Mutating a minibinder against a CHCH domain-containing protein

The binder covered a largely helical surface of a CHCH domain-containing protein from Caryophyllales, where exposed hydrophobic side chains lay among polar and charged ones, bordered by loops. The target sequence may represent one domain of the protein.

Target: MAASAVDAVGEPIPTSAVLMASSKHIGLRCHGENVEFLKCKKKDSNPEKCLDKGNQVTRCVFGLLRDLHQRCTKEMDSYVGCMYYHTNEFDLCRKEQQEFEKACPLE

Starting binder, 68 residues with three helices: EDFRDRFDDKEVRELIKALTKFLQKKSSGGGDEDDRDKIIEVGAVLAIDPPDPEVQEEILKLLEALVD

In silico complex, binder last:
Amino acid sequence: MAASAVDAVGEPIPTSAVLMASSKHIGLRCHGENVEFLKCKKKDSNPEKCLDKGNQVTRCVFGLLRDLHQRCTKEMDSYVGCMYYHTNEFDLCRKEQQEFEKACPLE
Amino acid sequence: EDFRDRFDDKEVRELIKALTKFLQKKSSGGGDEDDRDKIIEVGAVLAIDPPDPEVQEEILKLLEALVD
């Protein structure tokens, strides 16, 4: 089973492995959106009150995942495959992480 | 557009397991601080559109524990 970050039409597949492999890039590009969502949820536990903030996170993350896969196809899929195989253990995939970050620098 | 039905219950549960495991590592004095930050960012993404409110609350509680 090939673990790919996108489906047959090129849309990101937000599996746990894909999100975990991209997490550092998410934290740099989408941190502001994540923070605004978490602030909203801490202030108001009603799910409907924070839907707009949640949609902003979703758009940022999916845009980022598309960008990463276009720029770093093999490296991203390799890191995603490693995380999938090892059930999201960061410690077991540091080599793949380094290759991915070399191909798609955090800046 | 509607993100609520995009996350499979299995994927949400896999990330809850990863969060819980990392919290146990932190309790034992282990765990990489960079990995903690990464898990928090992913947890926030999953908390946006969980399959139900109980799962959302579970994710939010785990994230709060990781911050402290």

All structures were modelled, and each mutation's effect was inferred from a computed score of the interface rather than measured. Every mutant was built on and compared with the reference, the best design up to that point.

1. K38R, in the binder's helix 2, was predicted to improve binding. The lysine had rested against target S23, K24 and F90. Arginine kept that packing and added hydrogen bonds to target S23, Y79, Q97 and the M20 backbone. Its branched guanidinium group can reach several acceptors at once, which probably explained the gain despite the nearby positive charge of target R94. This mutant became the reference.

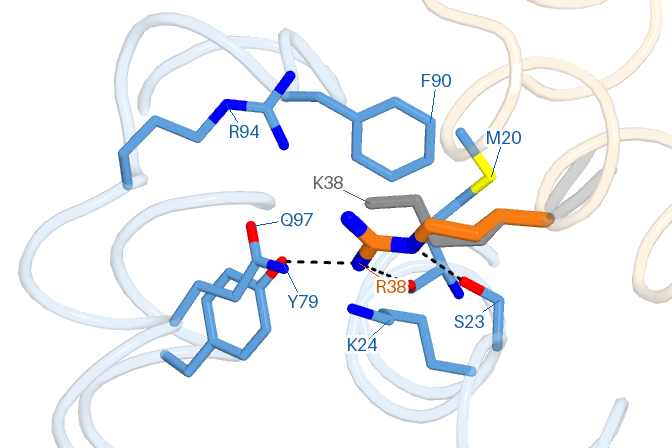
K38R near target M20, S23, Y79 and Q97, with the old side chain gray, the new one orange and target residues blue. In every panel, a dashed line is a polar contact in that particular model; the description keeps to bonds found in a majority of the models.

2. Combining F3E in the N-terminal loop, K21R in helix 1 and R38L in helix 2 was predicted to impair binding severely. In the reference, F3 touched target T58, K21 paired with target E89, and R38 held its hydrogen-bond network. The mutant could not be placed reliably on the target. Leucine cannot make those hydrogen bonds, so R38L was a likely culprit, but no mutation was isolated. All three were dropped.

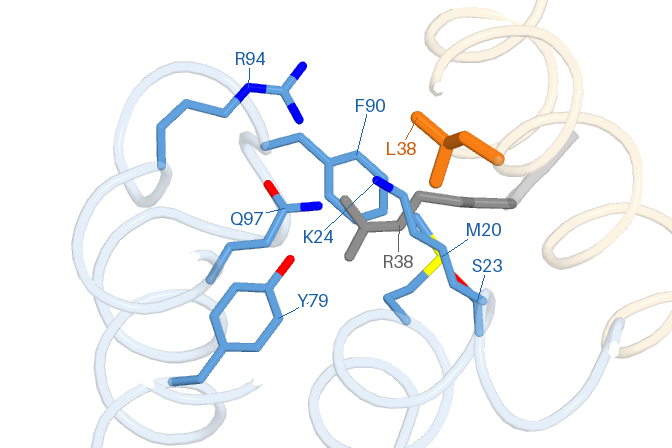
R38L with target M20, S23, Y79, F90 and Q97.

3. D35Q, in helix 2, was inferior by the score and was discarded. The aspartate had lain against target F90 and formed a salt bridge with target R94, close to the like-charged D91. With glutamine, the binder's position was uncertain. The attraction to R94 apparently mattered more than any repulsion from D91.

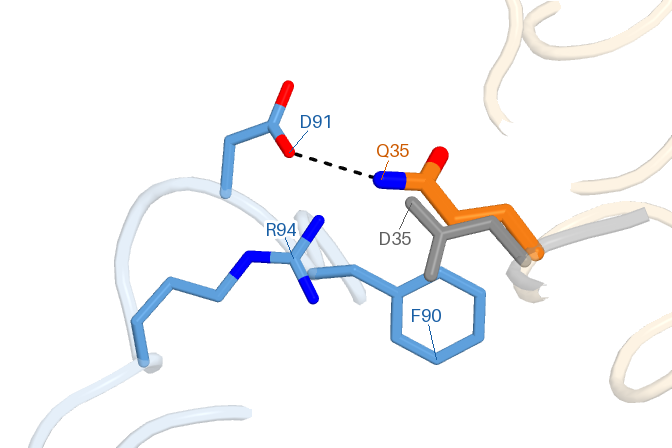
D35Q beside target F90, D91 and R94.

4. A44Y, also in helix 2, left predicted binding about the same. Tyrosine met target N34 and L38, just as alanine had. Elsewhere, binder D34 paired with target K24, while binder R38 exchanged its contacts with target M20 and S23 for a salt bridge to E101. The ring seemed to fit without offering a net benefit, and alanine stayed.

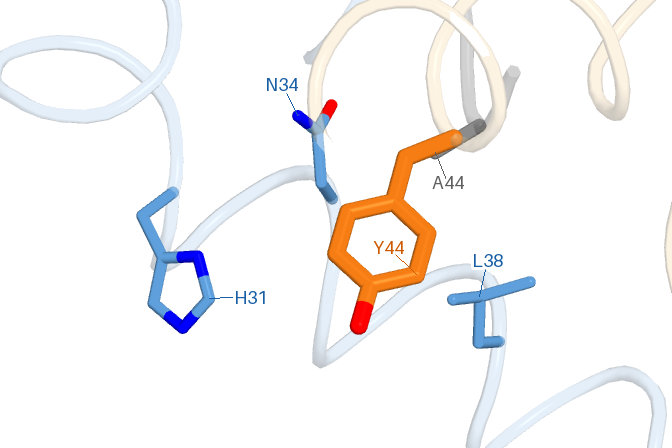
A44Y next to target H31, N34 and L38.

5. E11D in helix 1, together with L46A in helix 2, was predicted to strengthen binding. The shorter acid still touched target T15 and bonded to the S16 backbone, though the bond to the S16 side chain was absent in this model. Neither residue at position 46 contacted the target consistently. Binder R6 moved from target F62 to P14 and a salt bridge with target D7. These shifts did not clearly explain the gain, and neither mutation could be credited alone. Both were carried forward.

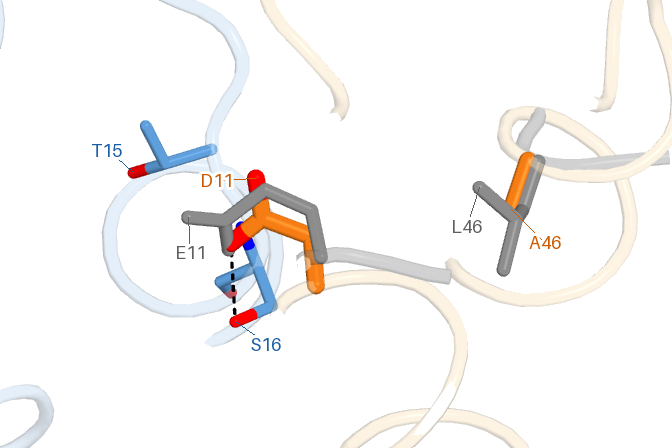
E11D and L46A, shown with target T15 and S16.

6. L60Q, in helix 3, was roughly neutral by the score. Leucine had leaned on target K41, whereas glutamine only grazed K41 and K42. That hydrophobic contact apparently contributed little, and the reference was unchanged.

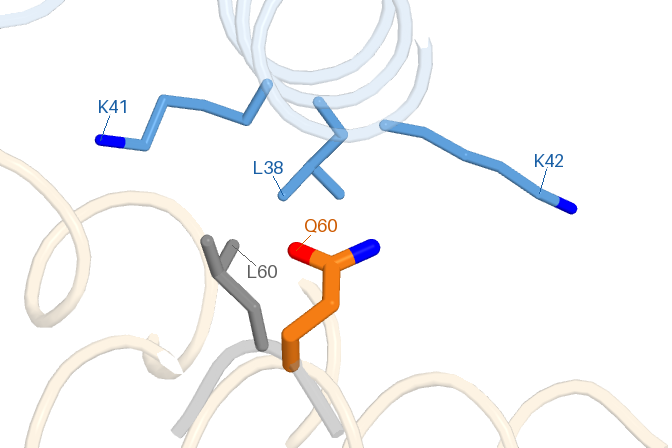
L60Q near target L38, K41 and K42.

7. The helix 1 mutant A18Q was expected to be a stronger binder. Alanine had scarcely reached target M20. Glutamine packed against target M20 and N88 and hydrogen-bonded to the T87 backbone. A longer side chain with a polar tip appeared to suit this gap between a methionine and a polar loop, and it was kept.

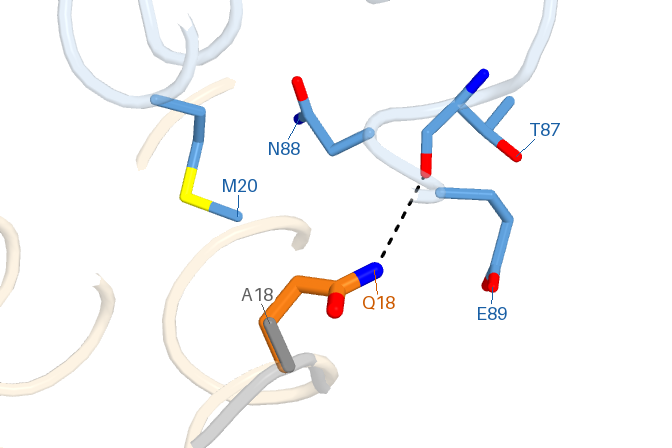
A18Q among target M20, T87, N88 and E89.

8. D11G, in helix 1, was expected to hurt. In the current reference, D11 packed against target T15 and S16 and bonded to both the backbone and side chain of S16. Glycine only brushed S16, and binder Q18 lost its packing on target M20 and N88. Removing the carboxylate probably cost a polar anchor, and glycine may also have loosened the helix. Aspartate was retained.

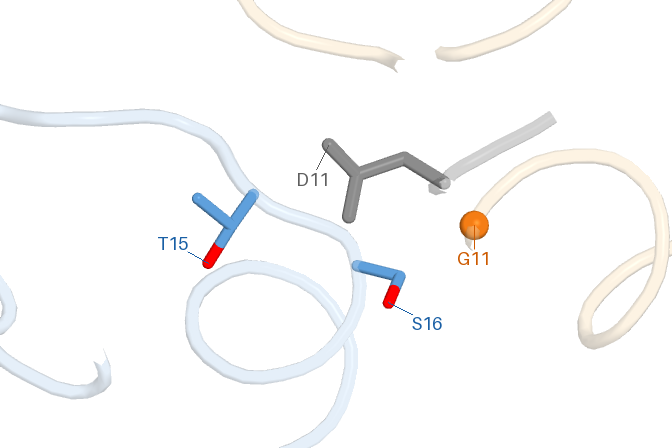
D11G opposite target T15 and S16.

9. Pairing E14A in helix 1 with I48V in helix 2 made little predicted difference. Alanine gave up most of the glutamate's contact with target S16, while valine reached the same target residues as isoleucine: F37, G54, V57 and T58. Either branched side chain seemed adequate for this mostly hydrophobic patch. The pair was not adopted.

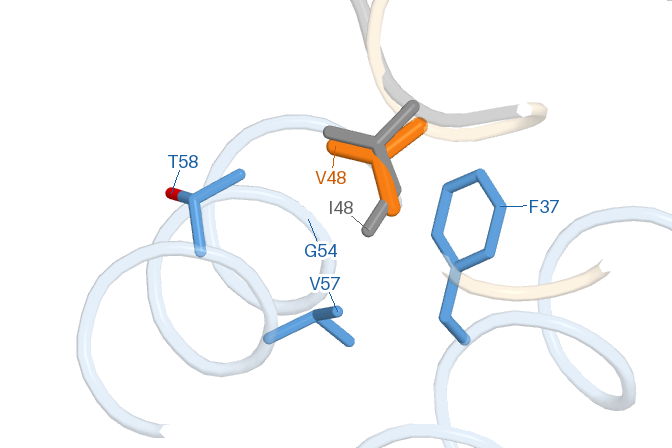
I48V against target F37, G54, V57 and T58.

10. F22L in helix 1 plus R38Q in helix 2 was predicted to weaken binding. Leucine lost the phenylalanine's contact with target F90. Glutamine preserved the packing at position 38 and the hydrogen bond to target S23, but not those to Y79, Q97 or the M20 backbone. Either the missing aromatic contact or the reduced network could have been responsible, and both mutations were set aside.

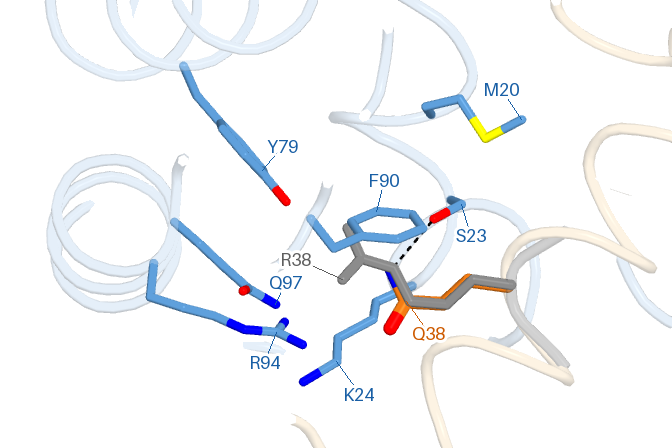
R38Q with target M20, S23, Y79, F90 and Q97.

11. With F3H, in the N-terminal loop, the score hardly moved. Phenylalanine had touched target P14, L19 and F62, whereas histidine found no consistent partner. This suggested that the ring's packing was dispensable, although F3 remained in the reference.

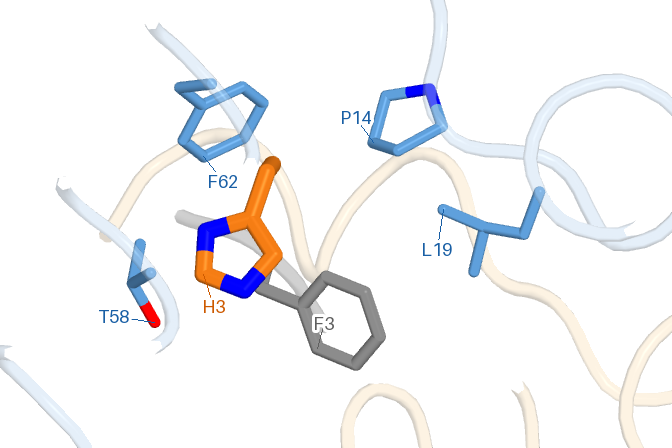
F3H near target P14, L19, T58 and F62.

12. F7M, further along that loop, was superior by the score. Phenylalanine had lain against target T15, S16 and L19. Methionine settled on target P14 and L19, and binder L15 gained packing on target S16 and M20. The slimmer, flexible side chain may have let the start of helix 1 seat better. This became the new reference.

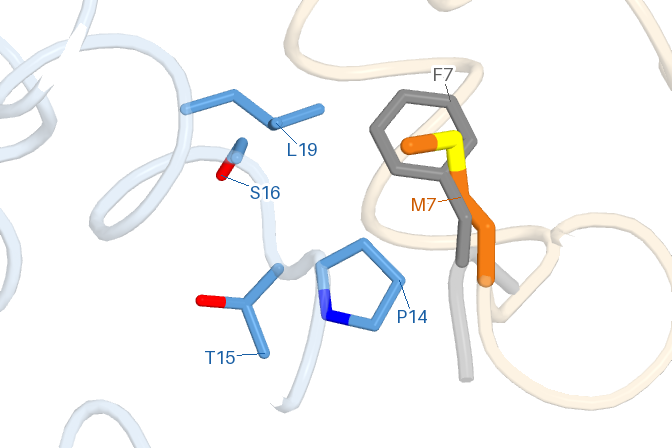
F7M beside target P14, T15, S16 and L19.

13. D34E, in helix 2, was predicted to have little effect. The aspartate had no persistent target contact in the reference, while the longer glutamate formed a salt bridge with target K24. Surface ion pairs often yield little because water competes for both charges, which may have applied here. The mutant was not kept.

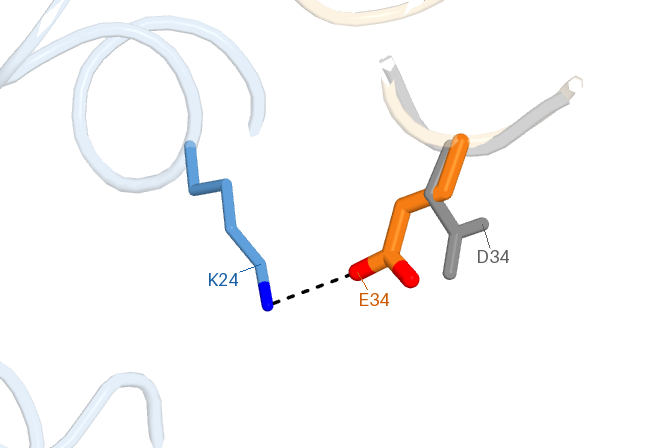
D34E and target K24.

14. E64D, in helix 3, was likewise about equal to the reference by the score. Glutamate had made only marginal contact with target K42, and aspartate formed a salt bridge with it. Again a new ion pair brought no evident benefit, and E64 stayed.

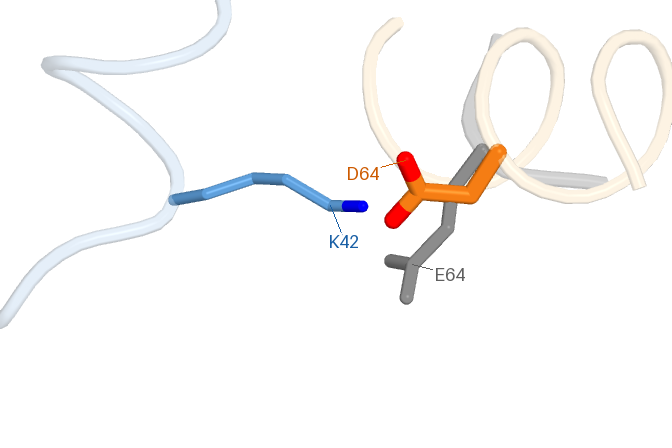
E64D and target K42.

15. The combination of D34E and I48V in helix 2 with V55L in helix 3 was expected to help. E34 again paired with target K24, V48 preserved the packing on target F37, G54 and V57, and position 55 had no lasting target contact before or after. Binder V45 gained contact with target V61, and binder L63 with target L38. Since D34E had been neutral alone and I48V neutral alongside E14A, V55L or the combination may have adjusted how the helices sat, but this was not isolated. All three were carried forward.

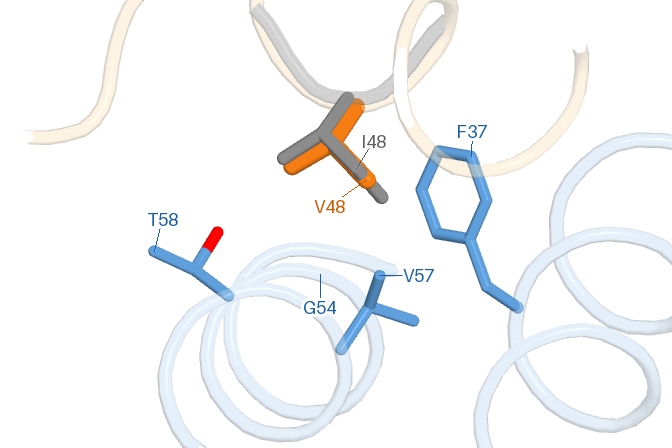
I48V with target F37, G54, V57 and T58.

16. D11T, E14L and L15N, all in helix 1, gave what was expected to be a much weaker binder. Threonine touched target T15 but lost the aspartate's hydrogen bonds to S16. Leucine lost the glutamate's packing on target S16 and its bond to N88. Asparagine at position 15 still touched target S16 but no longer M20. The loss at position 11 echoed D11G, though the damage could not be apportioned among the three. The reference stood.

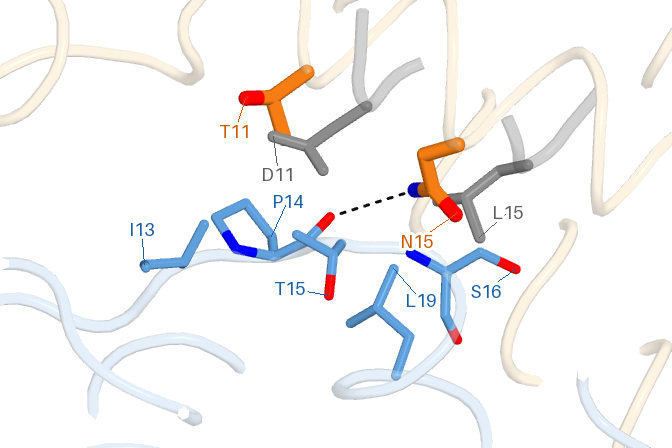
D11T and L15N near target T15, S16 and L19, with the old binder laid onto the new pose.

The best design overall was mutant 15, carrying F7M, E11D, A18Q, D34E, K38R, L46A, I48V and V55L. It was far superior to the start by the score, and its interface was predicted with confidence.

Final binder: EDFRDRMDDKDVRELIKQLTKFLQKKSSGGGDEEDRDRIIEVGAVAAVDPPDPELQEEILKLLEALVD

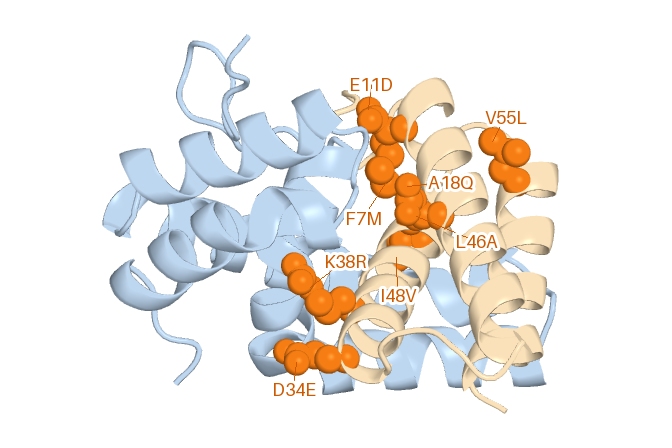
The final complex, with the target pale blue, the binder pale orange and side chains that differ from the start as orange spheres.

The predictions favored a binder with polar anchors around hydrophobic packing. Helix 2 did best with arginine at 38, bonding to target S23, Y79, Q97 and the M20 backbone, and aspartate at 35, paired with target R94. Helix 1 favored an acid at 11 for target S16 and glutamine at 18 for the T87 loop, with methionine at loop position 7 against target P14 and L19. Binder L15, F22, V42, V45 and V48 covered target L19, M20, F37, V57, V61 and F90, and binder E41 bonded to target H31 and N34, though none of these was tested alone.

The predictions argued against removing the acids at 11 or 35, and against combinations that replaced R38 or made position 15 polar. Extra bulk at 44 and lone salt bridges to target K24 or K42 offered no computed gain, while positions 3 and 60 tolerated the polar replacements tried singly.